Side-chain substitutions in a nanobody against a Txe/YoeB family toxin

The target is a Txe/YoeB family addiction module toxin from Porphyromonas.

Target sequence: MFQILFSQRAESDYDFITKNWSQASVRKVIKLLTEIEQDPRVGTGKPEQLKHYKDKEIWSRRIDKKNRLIYSIDNDEVLVILISMIGHYADK

Starting nanobody, numbered sequentially rather than by an antibody scheme: ELQLVESGGGLVQAGGSLTVSCAASGRSIEYYTMGWSRQAPGKERELVAGITVTGSTKYADTVKGRFTISRDNAKNTLYLQMNSLKPEDTAMYYCAAGPSGRDFDDLKYWGQGTQVTVSG

This is the structural model for those sequences.
């Protein structure tokens, strides 16, 4: 299983989500985190690898129409770093 | 607002067992990283056990194999089962919660504590 760490931005986004979103939506975020912990490349929310970065493997999962869960995978440390949860990850 | 109230502390003989509870109100504990910390007189507060939003657990080396953290989302209650108690476990035990899964370093909501005293 992968360990999950929150970046400062992901922590701030999650805190906002727990305080302002519906219970069903918060539970969906937690379900995505549980899936990522088991296998960060497979699960719900249309997992999609974003254009590779030199030092990082970065993925996206859909939370809803407006919001994506963005995270990086470190296979050597068996670690996922959550980057953000609110908004689209804008590569463009 | 999340509020935390501990209970179940008391006096117990060394080698005995005790369960402390943390009743939460205002918000569901399901959304929070939760933990138990303890503070003995003249010592710094230390994290004893933690449980993340995904259910992953962490324990201090001094309590591994003896203590078990758990939560019951339906009762909105966090538990610490303490077995094989030692006089060194004597402390005020605090329930704590944070909005993130960051390694239990940023626990923000705290209860008032429940005293556990282990007589030798």
């Amino acid at each position: 299983m992968f360990q999950i760490l929150f970046s400062q931005r992901a922590e701030s986004d999650y805190d906002f989500i727990t305080k302002n979103w519906s219970q069903a939506s918060v539970r969906k975020v937690i379900k995505l985190l549980t899936e990522i912990e088991q296998d960060p490349r497979v699960g719900t929310g249309k997992p999609e690898q974003l254009k590779h970065y030199k030092d990082k493997e970065i993925w996206s999962r859909r939370i809803d129409k407006k919001n994506r869960l963005i995270y990086s995978i470190d296979n050597d440390e068996v670690l996922v770093i959550l980057i953000s949860m609110i908004g689209h990850y804008a590569d463009k | 607002e999340l509020q935390l109230v501990e209970s179940g502390g008391g006096l117990v003989q060394a080698g005995g067992s005790l369960t402390v509870s943390c009743a939460a109100s205002g918000r569901s504990i399901e959304y929070y990283t939760m933990g138990w910390s303890r503070q003995a007189p003249g010592k710094e507060r230390e994290l004893v056990a933690g449980i993340t939003v995904t259910g992953s657990t962490k324990y201090a080396d001094t309590v591994k194999g003896r203590f078990t953290i758990s939560r019951d989302n339906a009762k909105n209650t966090l538990y610490l089962q303490m077995n094989s108690l030692k006089p060194e476990d004597t402390a005020m035990y605090y329930c704590a919660a944070g909005p993130s899964g960051r390694d239990f370093d940023d626990l923000k909501y705290w209860g008032q504590g429940t005293q556990v005293t282990v007589s030798g």

All structures here are computed rather than measured, and each effect on binding is a judgment drawn from the predicted interface.

The first trial makes the substitution G101→L in the binder's CDR3, and predicted binding is far weaker. The glycine only grazes target I4 and F6, and with leucine the nanobody cannot be placed reliably on the toxin. There may be no room for a branched side chain, or the loop may need a backbone conformation that glycine adopts easily. The starting design remains the parent, on which the next substitution is made.

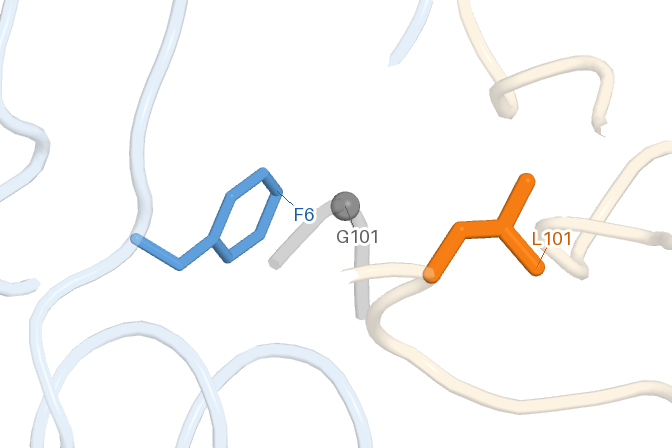
G101→L near target F6, laid onto the parent's pose, with the old side chain in gray, the new one in orange and target residues in blue. Here and below, any dashes link polar atoms that lie close in one sampled model; the description keeps to bonds found in a majority of the models.

In CDR2, S56→E is predicted to destabilize the complex greatly. The serine forms a hydrogen bond with target E37, whereas the variant has no well-defined binding mode. Glutamate replaces a small hydrogen-bond donor with a longer, negatively charged group, so repulsion from E37 is a likely cause.

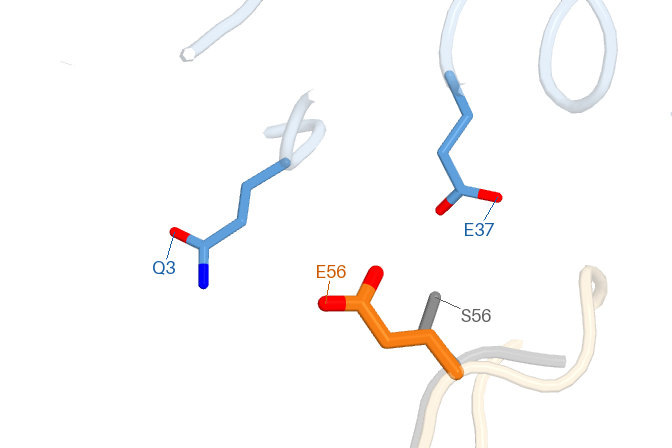
S56→E laid onto the parent's pose, with target Q3 and E37.

The next trial, T54→S in the same loop, comes out far behind in the prediction. Threonine rests against target L33 and hydrogen-bonds to E37. Serine keeps a hydroxyl, yet the position of the bound nanobody becomes uncertain. The missing methyl group probably matters, both as nonpolar surface and as a branch that helps orient the hydroxyl.

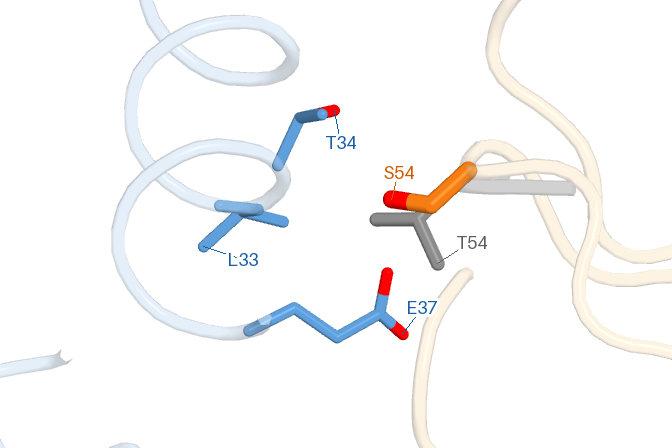
T54→S laid onto the parent's pose, with target L33, T34 and E37.

V53→Y, also in CDR2, is expected to hurt badly. Valine makes only glancing contact with target Y14, I30 and L33, and no dependable arrangement of the complex emerges with tyrosine. Light contact need not mean that a cavity is waiting to be filled, and the rigid ring may simply be too large.

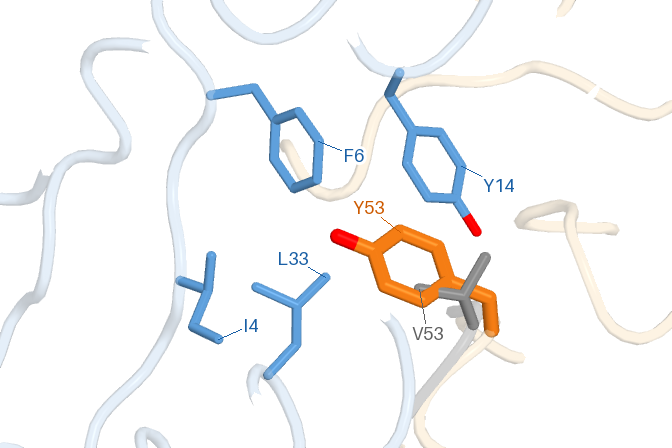
V53→Y with target I4, F6, Y14 and L33.

The CDR1 substitution Y31→F comes out ahead in the prediction. Both residues hydrogen-bond through their backbone to target Y14, and both contact Q23 and V26. Tyrosine also lies against target T18, while phenylalanine instead meets target R27 and I30. Without a polar hydroxyl to accommodate, the ring seems free to settle against the nonpolar parts of these helical residues. The F31 variant becomes the parent.

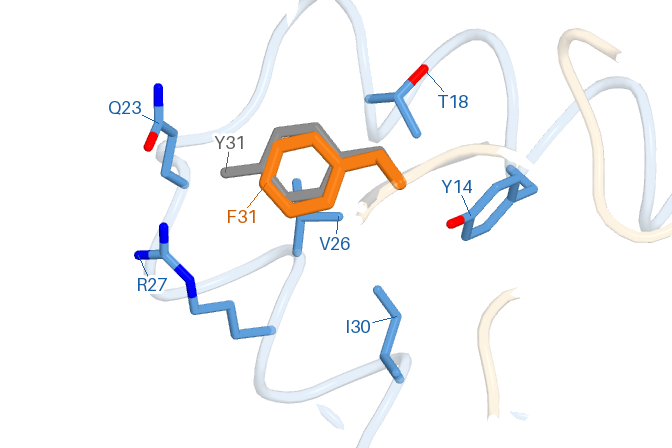
Y31→F among target Y14, T18, Q23, V26, R27 and I30.

With S100→D in CDR3, predicted binding is weaker. In the new parent, serine sits against target E11 and hydrogen-bonds to it, but aspartate only brushes E11 and F6. The two carboxylates presumably avoid each other. A close approach of like charges between binder D106 and target E11 also disappears, apparently without making up for the loss.

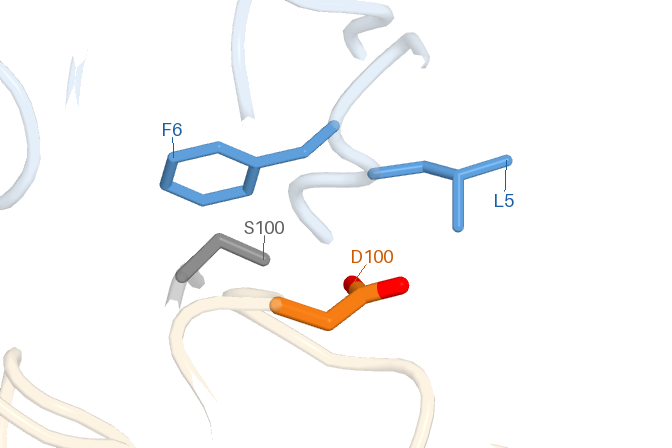
S100→D with target L5 and F6, the parent laid onto the variant's pose.

Back in CDR1, E30→W is predicted to be harmful. Glutamate lies along target R27 and forms a salt bridge with it, while tryptophan gives up both interactions and scarcely reaches target I30. Elsewhere, binder S100 shifts its packing from target E11 to F6. The large ring appears to bury too little surface to replace the charge pair.

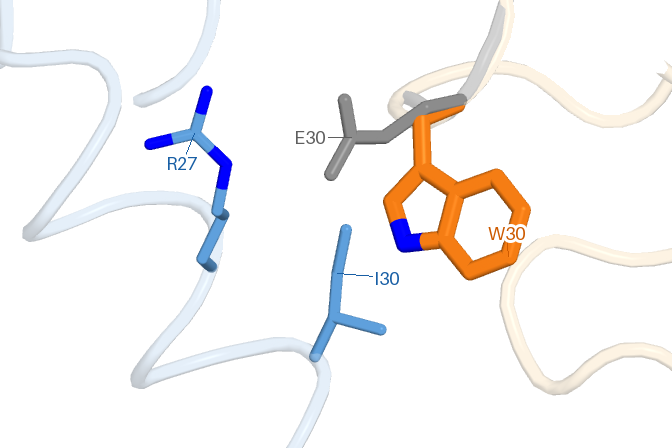
E30→W with target R27 and I30.

The trial of T54→G in CDR2 gives far weaker predicted binding. In this parent the threonine fits against target L33, T34 and E37 and hydrogen-bonds to E37, whereas the glycine variant finds no convincing placement. Glycine removes the whole side chain and may also loosen the loop. Together with the serine result, this suggests that the site depends on threonine's branched shape.

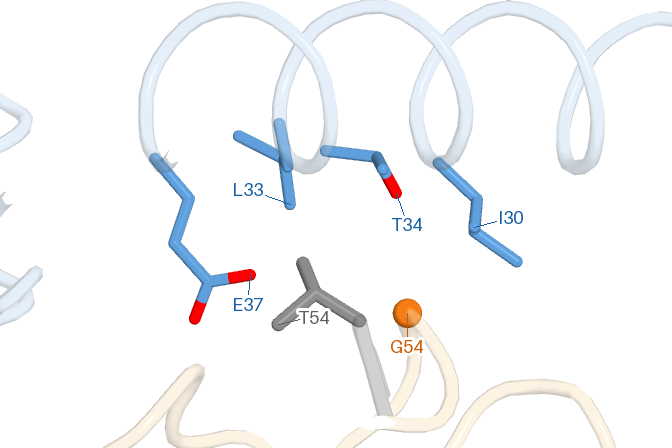
T54→G with target I30, L33, T34 and E37.

E30→R reverses a charge in CDR1 and is expected to hurt severely. The salt bridge to target R27 is no longer possible, and the modelled complex is too uncertain for new contacts to be read. Two arginines would now face each other, and their repulsion could explain why this substitution fares worse than the neutral tryptophan.

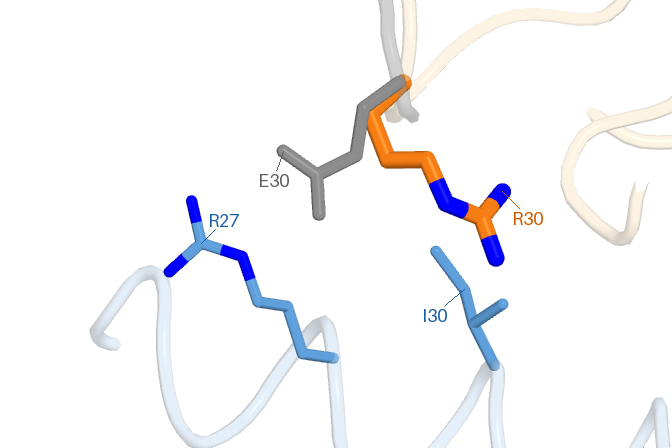
E30→R laid onto the parent's pose, with target R27 and I30.

In CDR3, R102→Y comes out behind the parent in the prediction. Arginine contacts target F6 and E11 and forms a salt bridge with E11. Tyrosine lies instead on the target's strand residues I4 and F6. Binder S100 also loses its hydrogen bond to E11, and binder D103 comes close to that same acidic residue. The nonpolar contact on the strand seems a poor exchange for leaving E11 with worse partners.

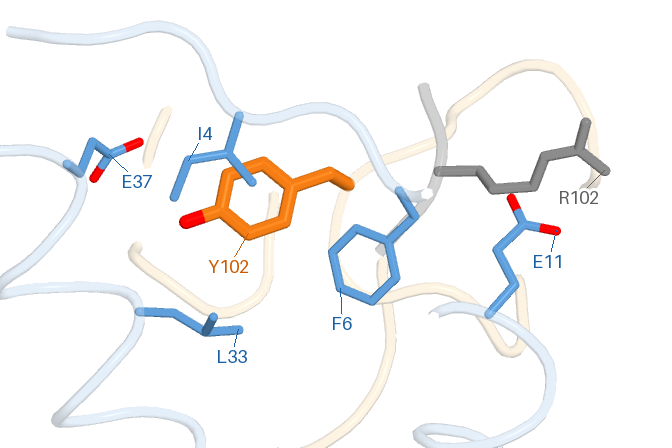
R102→Y with target I4, F6, E11, L33 and E37.

S100→K, in the same loop, is predicted to stabilize the complex. Lysine keeps serine's contact with target E11 and replaces the hydrogen bond with a salt bridge. Binder R102 leaves E11, settles against target Q3 and makes a backbone-to-backbone hydrogen bond with I4. Binder K108 gains a salt bridge to target D15, and binder D106 no longer crowds E11 with a like charge. One reading is that lysine satisfies E11 and frees the arginine to engage the strand, a charge preference that also fits the aspartate result. K100 joins F31 in the parent.

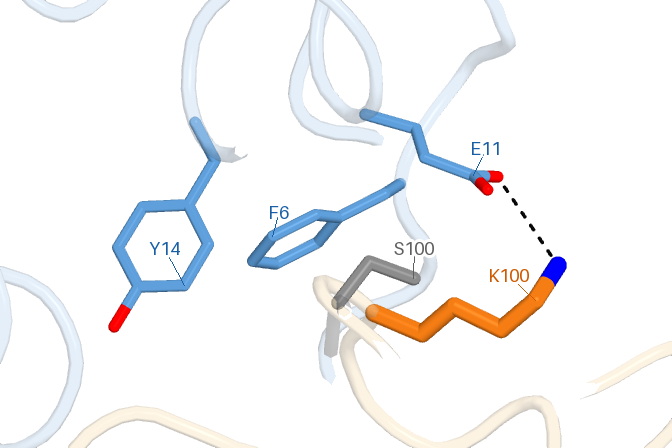
S100→K with target F6, E11 and Y14.

The CDR1 substitution S28→L is expected to hurt. Serine has no lasting contact with the target, and leucine gains one with Q23. However, binder R27 loses its packing against target K19, as do binder P99 against target Y14 and binder R102 against target Q3. Accommodating the leucine may shift the nanobody enough to loosen the fit elsewhere.

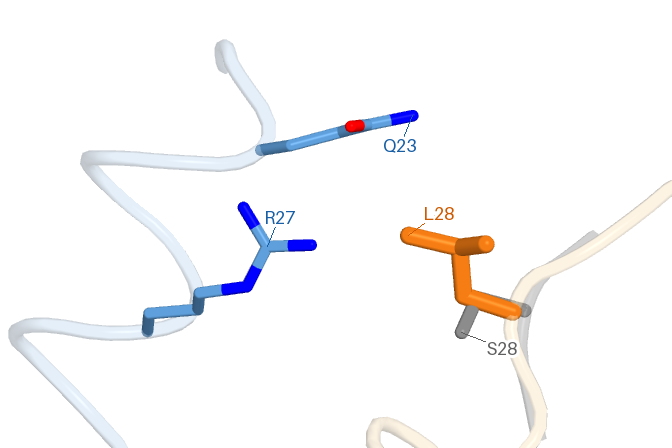
S28→L with target Q23 and R27.

With E30→M in CDR1, predicted binding is much weaker. Methionine still lies along target R27 but cannot form the salt bridge. Neighboring binder F31 trades its contacts with target Q23 and I30 for one with T18, and binder V53 also loses touch with I30. A flexible chain of similar length seems insufficient without the negative charge.

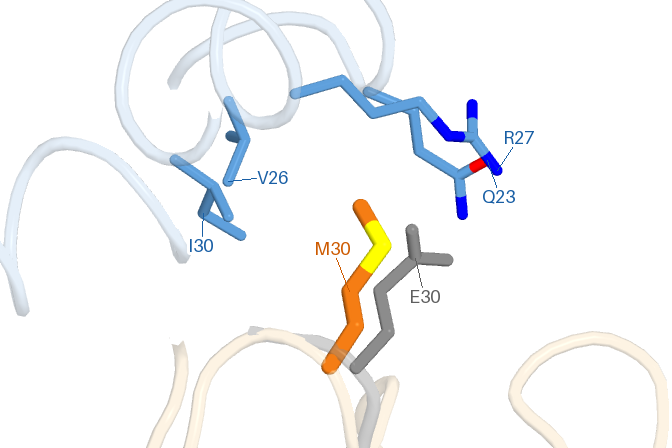
E30→M with target Q23, V26, R27 and I30.

E30→Q exchanges the carboxylate for an amide and falls far behind in the prediction. In place of the salt bridge, glutamine has only faint contact with target Q23, R27 and I30, and binder V53 again parts from I30. Because glutamine has nearly the shape of glutamate and can still form hydrogen bonds, this is the clearest sign that the charge itself matters.

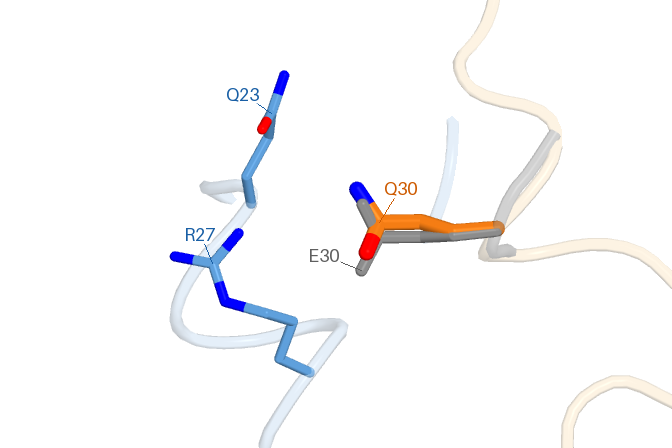
E30→Q with target Q23 and R27.

F31→Y restores the original CDR1 residue, now alongside K100, and is predicted to be very harmful. The backbone hydrogen bond to target Y14 and the contact with V26 survive, but the ring leaves target Q23, R27 and I30 and returns to T18. The predicted preference for phenylalanine thus holds with either serine or lysine at position 100, and in both cases goes with reaching target R27 and I30.

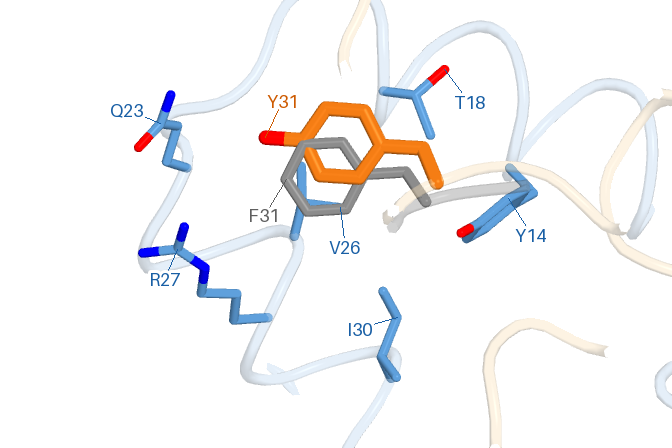
F31→Y among target Y14, T18, Q23, V26, R27 and I30.

At the adjacent CDR1 position, Y32→F is predicted to be harmless, leaving binding about the same. Tyrosine hydrogen-bonds to target T18, while phenylalanine has no consistent partner. Other binder residues appear to compensate: R27 gains a hydrogen bond to target T18, F31 comes against T18, and E1 forms a salt bridge with target K19. With no clear gain, the parent keeps Y32.

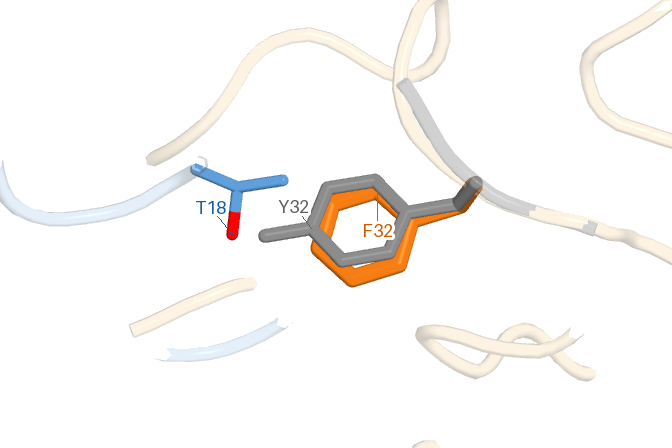
Y32→F beside target T18.

The best design overall carries Y31→F and S100→K, and its predicted binding is far stronger than that of the starting nanobody, with a confidently modelled interface.

Final nanobody sequence: ELQLVESGGGLVQAGGSLTVSCAASGRSIEFYTMGWSRQAPGKERELVAGITVTGSTKYADTVKGRFTISRDNAKNTLYLQMNSLKPEDTAMYYCAAGPKGRDFDDLKYWGQGTQVTVSG

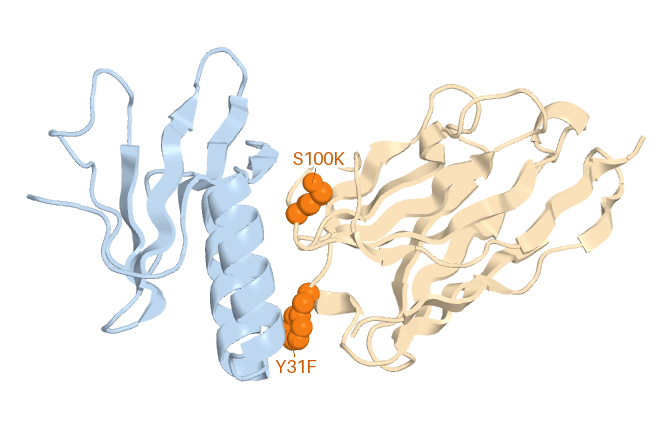
The final complex, with the target in pale blue, the binder in pale orange and the side chains changed by Y31→F and S100→K as orange spheres.

Against this toxin, the predictions favor a binder that combines close packing on the helical surface with well-placed opposite charges. In CDR1 they favor glutamate at 30, paired with target R27, and phenylalanine at 31, spread across target Q23, V26, R27 and I30, while position 32 accepts tyrosine or phenylalanine. In CDR2 they favor compact, branched side chains, with valine at 53 against target I30 and threonine at 54 against L33, T34 and E37. In CDR3 they favor glycine at 101 among basic residues, with K100 paired to target E11, R102 along the strand at Q3 and I4, and K108 paired to D15.

The predictions disfavor acidic side chains at binder positions 56 and 100, near target E37 and E11, along with loss of the negative charge at 30, a ring hydroxyl at 31 and any trimming of T54. The bulkier residues tried at 28, 53 and 101 are also expected to weaken binding, even where, as at 28, the larger side chain makes a new contact of its own.